Engineer: The target is the tail tube GTA-gp10-like protein from Hyphomicrobiales, and the binder is a nanobody. Residues are numbered sequentially along each chain.
Target sequence: MSTLSVNGARGEVALRVGGVDLVIAAEIGRLAAVSTALECKSFIDLYQRLLGAEVAATMAAIQHLTVKGDAGQAVQELRLTDFTACKNAFTAALMHHVGEDAGKDAAVKEGETATKKSPSPSETG
Starting binder, the first incumbent: QVQLAESGGGLVQAGGSLRLSCAASGRTSSIFLMGWFRQAPGKERDFVAGIVVSTGNSYYADSVKGRFTITRDNYKNTLYLQMDSLKPEDTAVYYCKGIIPIPALDRAIGVWGQGTLVTVSS

In silico complex, binder last:
Amino acid sequence: MSTLSVNGARGEVALRVGGVDLVIAAEIGRLAAVSTALECKSFIDLYQRLLGAEVAATMAAIQHLTVKGDAGQAVQELRLTDFTACKNAFTAALMHHVGEDAGKDAAVKEGETATKKSPSPSETG
Amino acid sequence: QVQLAESGGGLVQAGGSLRLSCAASGRTSSIFLMGWFRQAPGKERDFVAGIVVSTGNSYYADSVKGRFTITRDNYKNTLYLQMDSLKPEDTAVYYCKGIIPIPALDRAIGVWGQGTLVTVSS
């Protein structure tokens, strides 16, 4: 149905708002842009506001997490009936990116000895 | 402080069904997102399905929509993946993942299970 390709391996998630198809991703730089727009105190504050379906957080997330599709038109068409879909899409996107390395890359920084893994040492948020 | 253990994998013929389980133990009340990923040989680990614990809302990769169903039994702290109409392309190690907030560190972390192998023969 959607004409936009979704790369699930890269953590992309489809989201339809009103009549607008989007693809979103919760990459750290995009999450930082949302946090800045909302003046969040922390990443935990950001996560809670995104999962709580706040109006301002939802609009900012649509603007900044969208990698494909017309985010501006989506915000204009956003209705109360779309908030559950937005919340669920943000949840899926966060699930892809949050703690990606925690269980798999216990040596992400240093100081662990039990299981050594070697995925990217770049941090996740 | 949270551990995840998958079970239910095995060998099945194309068109068949399997149900995977992921039992959570430890401080399971702190888990707010759970899901399944899979990794076929030589491939990256791909998202399969996820569920928001508090609402029960679920999401699916396009490749499994209509064939796989994710559910959670809050009483047993167990996540399930019902896999129907299995295809050889579904052959992979399936991993359970849970997302846990750590407010004291101002972040959230993911916890993975050990994986369970699903082999779909033609």
């Amino acid at each position: 149905m959607s004409t936009l390709s979704v790369n699930g391996a890269r953590g992309e998630v489809a989201l339809r708002v009103g009549g607008v198809d989007l693809v979103i991703a919760a990459e750290i730089g995009r999450l930082a842009a949302v946090s800045t727009a909302l003046e969040c105190k922390s990443f935990i504050d950001l996560y809670q506001r995104l999962l709580g379906a706040e109006v301002a957080a939802t609009m900012a997330a649509i603007q900044h997490l969208t990698v494909k599709g017309d985010a501006g038109q989506a915000v204009q068409e956003l209705r109360l009936t779309d908030f559950t879909a937005c919340k669920n899409a943000f949840t899926a996107a966060l699930m892809h990116h949050v703690g990606e390395d925690a269980g798999k890359d216990a040596a992400v920084k240093e100081g662990e000895t039990a299981t050594k893994k070697s995925p990217s040492p770049s941090e996740t948020g | 402080q949270v551990q995840l253990a998958e079970s239910g994998g095995g060998l099945v013929q194309a068109g068949g069904s399997l149900r995977l389980s992921c039992a959570a133990s430890g401080r399971t009340s702190s888990i707010f997102l759970m899901g399944w990923f899979r990794q076929a040989p030589g491939k990256e680990r791909d998202f399969v399905a996820g569920i928001v614990v508090s609402t029960g809302n679920s999401y699916y990769a396009d490749s499994v929509k209509g064939r796989f169903t994710i559910t959670r039994d809050n009483y047993k702290n167990t996540l399930y993946l019902q896999m129907d109409s299995l295809k050889p392309e579904d052959t992979a190690v399936y991993y359970c993942k849970g997302i846990i907030p750590i407010p004291a560190l101002d972040r959230a972390i993911g916890v993975w299970g050990q994986g369970t192998l699903v082999t779909v023969s033609s």
All structures and binding effects here are computed, not measured, and may be wrong. The first mutation is G110D, in CDR3. What does G110 touch, and what does the change do?

Analyst: G110 makes only slight contact with the target's V98 and G99. The variant underperforms the incumbent in silico, so G110 stays. The model can't place D110 with confidence. A likely reason is charge: the target's acidic E100 is close by, and aspartate is acidic too.

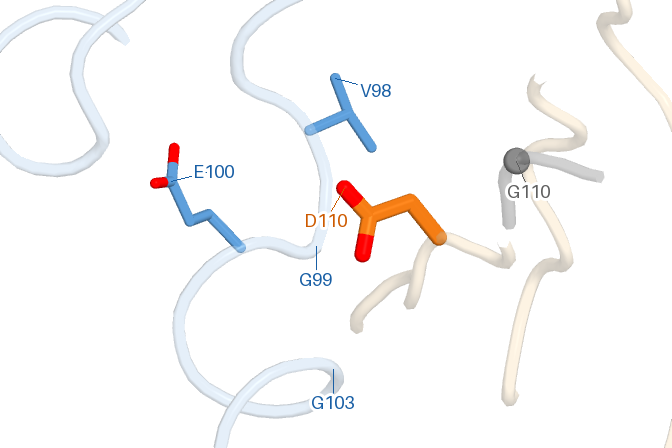
G110D in close-up, with the old side chain in gray, the new one in orange and the target's residues, among them V98, G99 and E100, in blue. The close-ups each come from a single predicted structure, whose polar contacts are dashed; only those that persist from model to model count as bonds in the text.

Engineer: Next is A108R, also in CDR3. A108 packs against the target's Y47. Does a long, charged side chain work there?

Analyst: It is a predicted loss, and A108 is kept. R108 has no reliable placement in the model. Arginine is far larger than alanine, so it probably doesn't fit where the small residue sits against Y47.

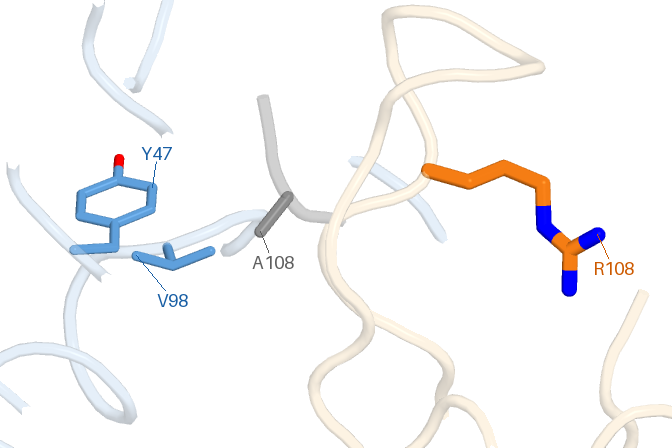
A108R beside the target's Y47 and V98, with the variant laid onto the earlier design's pose.

Engineer: Back to position 110, with G110A this time. The glycine still has only its faint contact with V98 and G99. What does one methyl group do?

Analyst: The variant scores level with the incumbent, which stays unchanged. The pose shifts, A110 only grazes the target's G99, and the binder's D106 now packs on the target's F43. Alanine is small and uncharged, so it probably disturbs little.

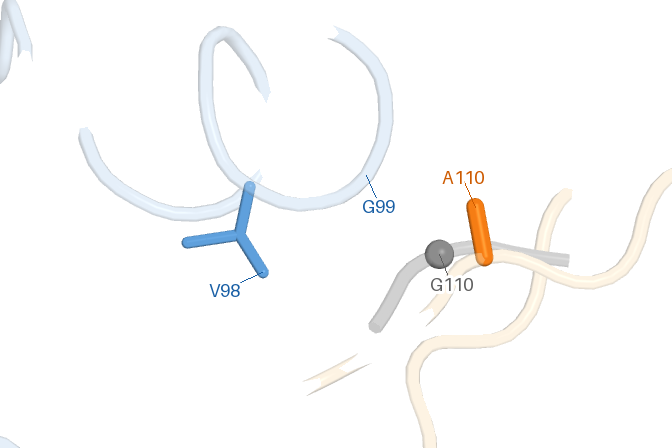
G110A near the target's V98 and G99.

Engineer: Now CDR1: G35I. G35 lies near the target's M95, with hardly any contact. Is there room for a greasy side chain?

Analyst: Apparently not. The variant is far less likely to bind, by the model, and G35 remains. I35 has no trustworthy pose. Glycine has no side chain, so the probable problem is bulk.

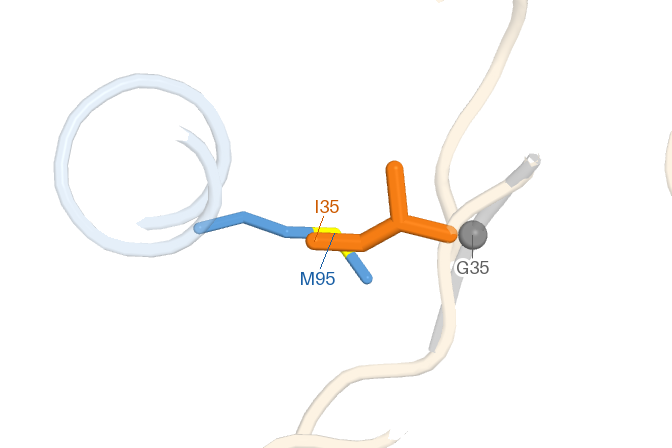
G35I next to the target's M95, with the variant laid onto the earlier design's pose.

Engineer: P101Y, in CDR3. What is P101 doing beforehand?

Analyst: It has no steady contact with the target. The variant outperforms the incumbent in silico, so Y101 is carried forward. The pose shifts and Y101 packs on the target's I44. The gain plausibly comes from an aromatic ring covering a hydrophobic residue that P101 leaves alone.

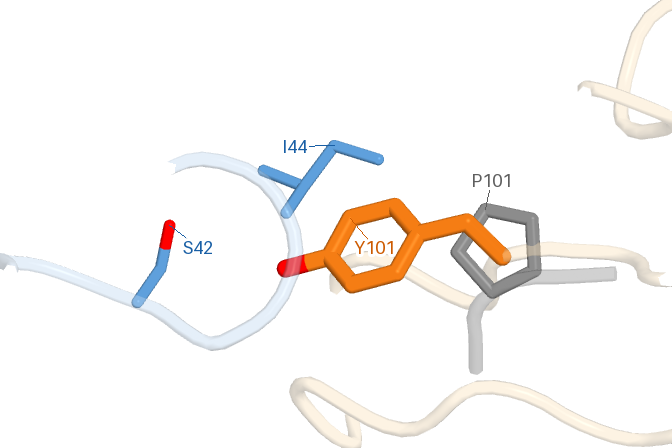
P101Y near the target's S42 and I44, with the old binder laid onto the new pose.

Engineer: Then I99F, in the same loop. I99 packs on the target's M95 and V98. Does a larger hydrophobic residue help?

Analyst: The variant is inferior by the score, and I99 stays. The pose shifts, and F99 packs on L94 and M95 but no longer on V98. The ring is probably too bulky to keep the original pair of contacts.

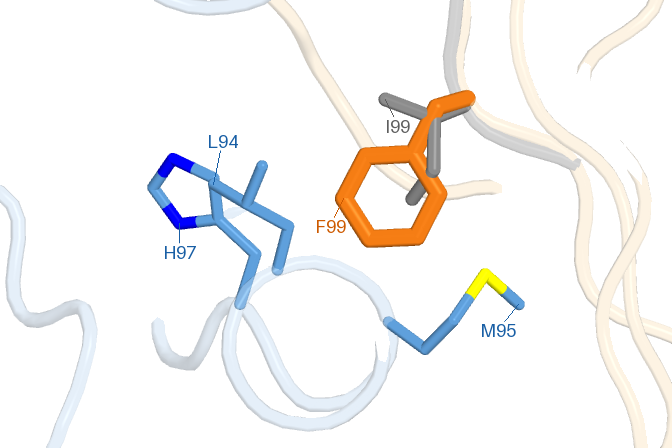
I99F with the target's L94, M95 and H97, the old binder laid onto the new pose.

Engineer: Two mutations together: I99L and V111Q. I99 still packs on M95 and V98, while V111, late in CDR3, just brushes the target's A106. How does the pair do?

Analyst: It scores above the incumbent, and both L99 and Q111 are carried forward. L99 keeps M95 and V98, whereas Q111 has no steady contact. The pose shifts: the binder's L33 now packs on the target's T91, and framework E44 packs on G8 and hydrogen-bonds to its backbone. Those new contacts may explain the predicted gain, but nothing here separates the two mutations.

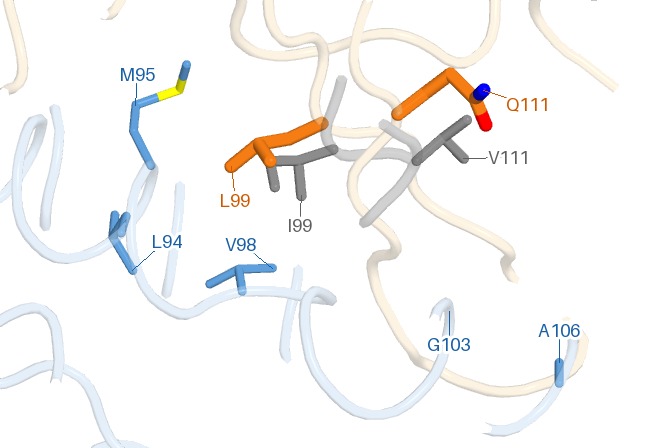
I99L and V111Q with the target's L94, M95, V98, G103 and A106.

Engineer: Over to CDR2, with Y59R. Y59 packs on the target's K87, N88 and T91, and its side chain hydrogen-bonds to the backbone of L51. Can arginine replace all that?

Analyst: The variant is far superior by the score, and R59 is carried forward. It keeps every one of those contacts and adds a hydrogen bond to T91. Elsewhere, the binder's F32 now packs on L51 and D106 on F43. The extra hydrogen bond is a likely contributor.

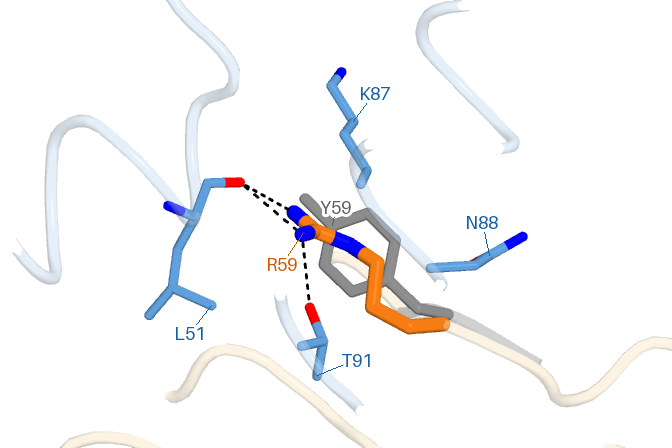
Y59R among the target's L51, K87, N88 and T91.

Engineer: What about R59I, which trades the polar group for a branched hydrophobic one?

Analyst: That is a predicted loss, so R59 stays. I59 packs on the target's N88, T91 and A92, but both of arginine's hydrogen bonds are gone. The pose also shifts, costing F47 its packing on T91 and Y60 its backbone hydrogen bond to N88. Isoleucine can't form side-chain hydrogen bonds, which probably matters here.

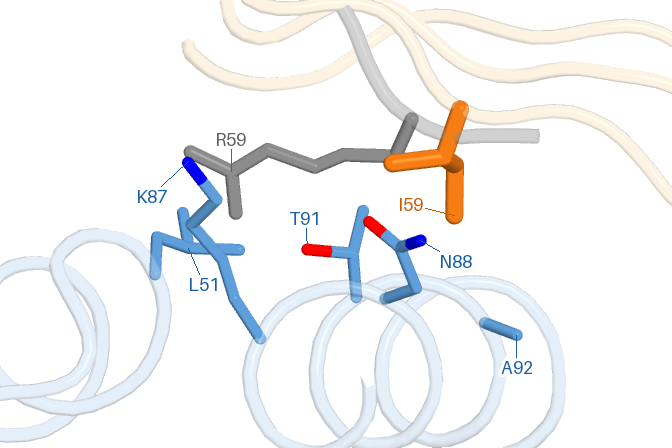
R59I with the target's L51, K87, N88, T91 and A92.

Engineer: I109K, in CDR3. I109 has marginal contact with the target's V98 and G99. Does a positive charge change anything?

Analyst: Not noticeably: the variant scores about the same, and I109 is kept. The pose shifts, and K109 has only a light touch on G99. With so little contact before or after, there is probably not much to win or lose.

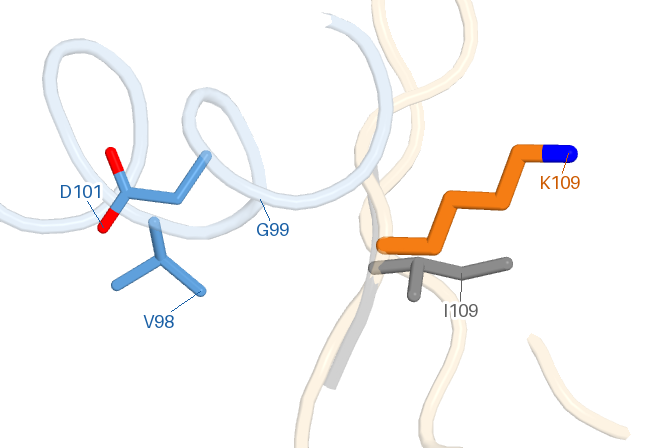
I109K near the target's V98, G99 and D101.

Engineer: G110R puts a positive charge where G110 slightly touches V98 and G99. What happens?

Analyst: Many new contacts, yet no clear change in predicted binding, so G110 stays. R110 packs on the target's G99, E100 and D101, hydrogen-bonds to the backbone of G99 and forms a salt bridge with D101. Its own backbone bonds with those of E100 and A102. The binder's R107 also pairs with E100, A108 bonds to E100 through its backbone, and I109 packs on A102. But the pose shifts, and F32 loses L51 while A108 loses Y47. Those losses may cancel the gains.

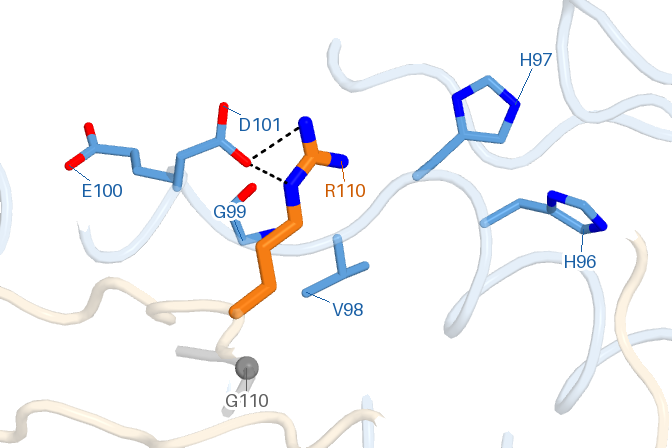
G110R with the target's H96, H97, V98, G99, E100 and D101.

Engineer: Another pair: R59Y and I100V. R59 has its packing on K87, N88 and T91 plus hydrogen bonds to T91 and the backbone of L51; I100, in CDR3, has no steady target contact. The result?

Analyst: The variant scores far below the incumbent, and neither mutation is kept. Y59 still packs on K87, N88 and T91 but makes neither hydrogen bond, and F47 loses T91. V100 touches nothing steadily either. The lost hydrogen bonds fit the drop, though the pair leaves the share of each mutation open.

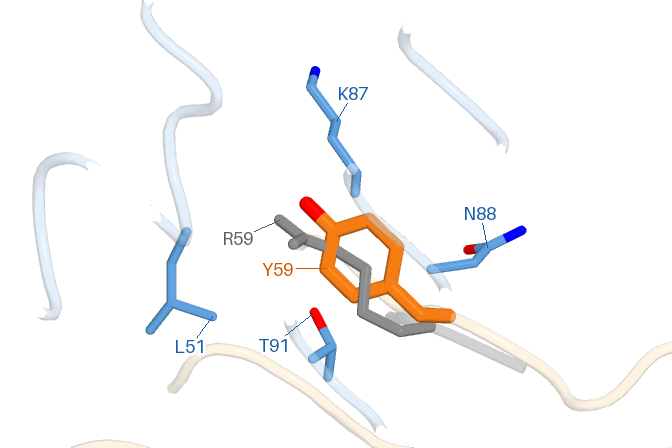
R59Y with the target's L51, K87, N88 and T91.

Engineer: Y101L with D106P, both in CDR3. Y101 packs on I44; D106 packs on S42 and F43, and its side chain hydrogen-bonds to the backbone of F43. What survives?

Analyst: Little at 106, and the variant is a large predicted loss; the incumbent stands. L101 still packs on I44, but P106 scarcely meets F43, the pose shifts and F32 loses I44. Proline's side chain can't hydrogen-bond, so the change at 106 may weigh heavily, though the two aren't tested apart.

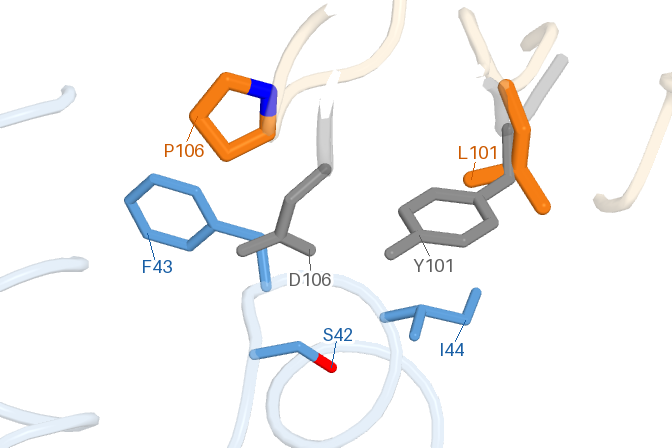
Y101L and D106P with the target's S42, F43 and I44.

Engineer: K97Y with Y101F. K97, in CDR3, packs on the target's M95, and its side chain hydrogen-bonds to the backbones of M95 and V98. Y101 packs on I44. How does this pair fare?

Analyst: It is far less likely to bind, by the model, and both old residues stay. Neither Y97 nor F101 gets a confident placement. Tyrosine lacks lysine's flexible, charged chain, which may be the trouble at 97, but Y101F could contribute too.

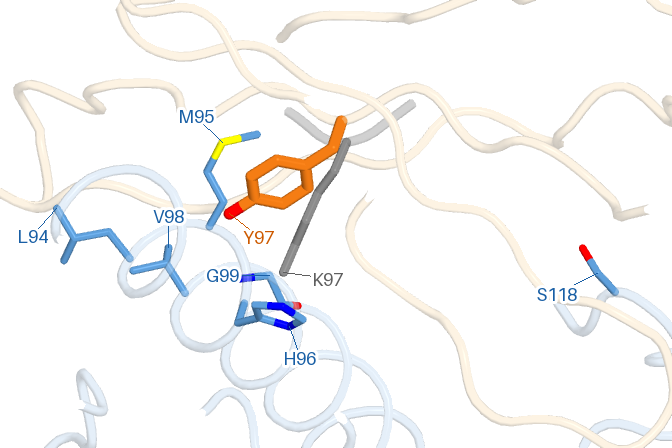
K97Y with the target's L94, M95, H96, V98, G99 and S118.

Engineer: G35N, then: a polar residue where glycine lightly touches M95. Does polarity help in CDR1?

Analyst: No. The variant underperforms by a wide margin in silico, and G35 is retained. N35 can't be placed reliably. Since I35 fares just as badly, size looks a likelier cause than polarity.

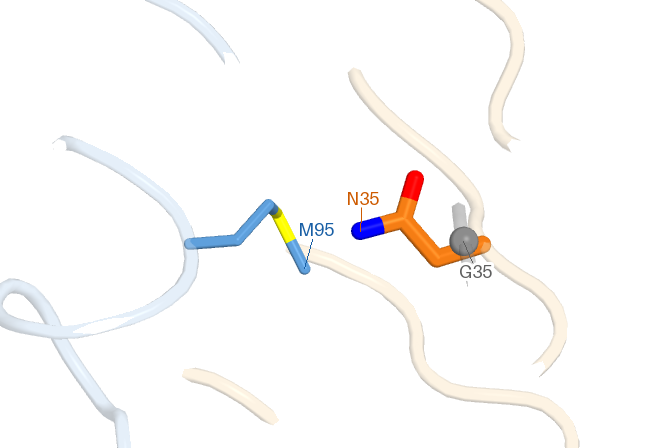
G35N beside the target's M95.

Engineer: I109Q, with I109 still at the edge of V98 and G99?

Analyst: A predicted tie, with I109 kept. Q109 grazes G99 only. As with lysine, a weakly engaged position probably has little influence.

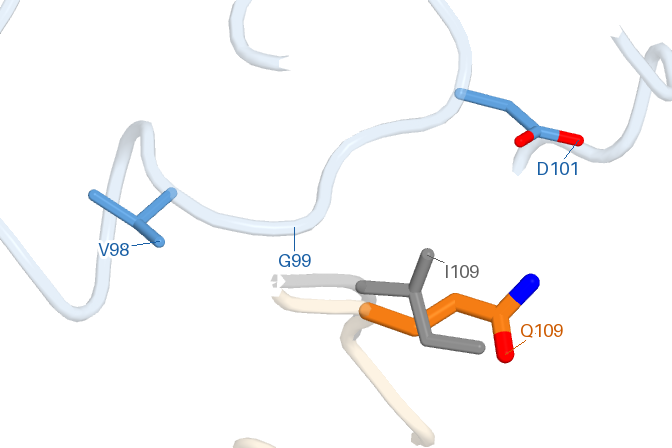
I109Q near the target's V98, G99 and D101.

Engineer: L99N together with I109Y. L99 packs on M95 and V98; I109 barely reaches V98 and G99. What does the model say?

Analyst: The variant is far inferior by the score, so neither is adopted. N99 gives up both packing contacts for a hydrogen bond to the backbone of the target's L94, while Y109 touches the same two residues as lightly as before. The pose shifts. A polar side chain probably suits the hydrophobic M95 and V98 poorly, but I109Y isn't ruled out as a cause.

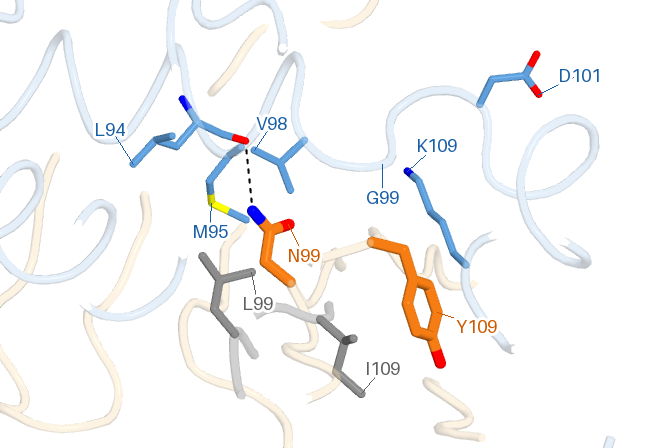
L99N and I109Y with the target's L94, M95, V98, G99, D101 and K109.

Engineer: And R59L? R59 still holds K87, N88 and T91, with its hydrogen bonds to T91 and the L51 backbone.

Analyst: It is a large predicted loss, and R59 stays. L59 packs on the same three residues, but both hydrogen bonds vanish and the pose shifts. Packing alone, it seems, is not enough here.

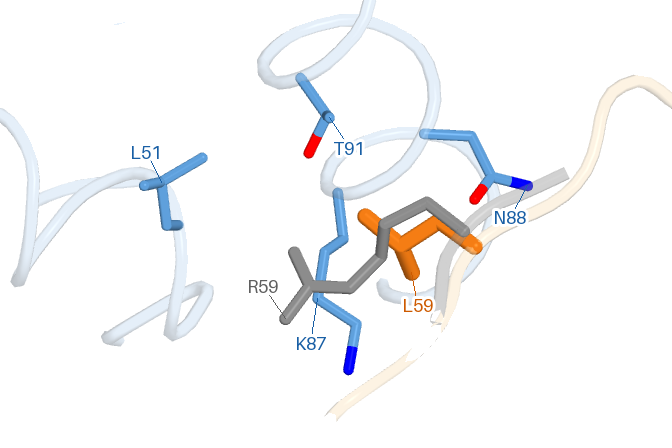
R59L with the target's L51, K87, N88 and T91.

Engineer: Which design is best overall, then?

Analyst: The incumbent carrying Y59R, I99L, P101Y and V111Q. It scores far above the starting design, and its modelled interface is confident.
Final binder: QVQLAESGGGLVQAGGSLRLSCAASGRTSSIFLMGWFRQAPGKERDFVAGIVVSTGNSRYADSVKGRFTITRDNYKNTLYLQMDSLKPEDTAVYYCKGLIYIPALDRAIGQWGQGTLVTVSS

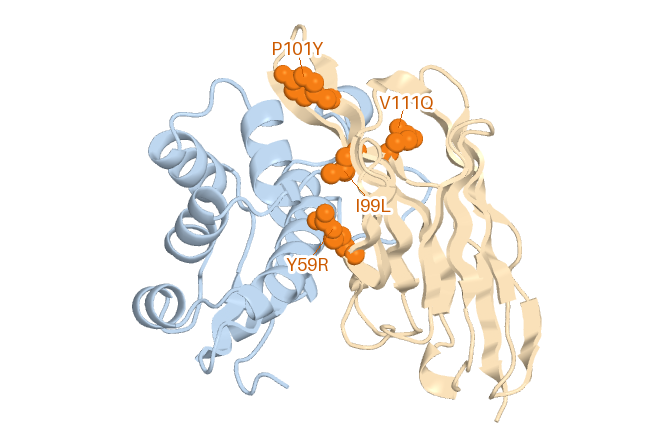
The whole final complex, with the target in pale blue, the binder in pale orange and the side chains that differ from the start as orange spheres.

Engineer: What does this target want from a binder?

Analyst: The predictions favor a hydrophobic core ringed by specific hydrogen bonds. In the core, the binder's F32, L33, F37 and F47 cover the target's helical surface from I44 and Y47 to L51, T91 and M95. Position 99 favors a hydrophobic side chain that reaches both M95 and V98: phenylalanine scores lower, and asparagine does much worse, though alongside I109Y. At 101, tyrosine on I44 beats proline; leucine and phenylalanine are tried only within losing pairs, so they remain unresolved.

Position 59 favors arginine, which combines packing with hydrogen bonds to T91 and the L51 backbone. Isoleucine and leucine pack but lose those bonds, and score lower. K97 and D106 also hydrogen-bond to the target's backbone, so keeping them looks prudent, although each is tested only in a pair.

Avoid any side chain at 35, where both replacements fail badly in the model, and avoid arginine at 108. At 110, avoid aspartate near the acidic E100; alanine and arginine are tolerated without a gain. Position 109 accepts lysine or glutamine with little change, so it offers room for other needs. And a longer list of contacts doesn't guarantee a better prediction, as G110R shows.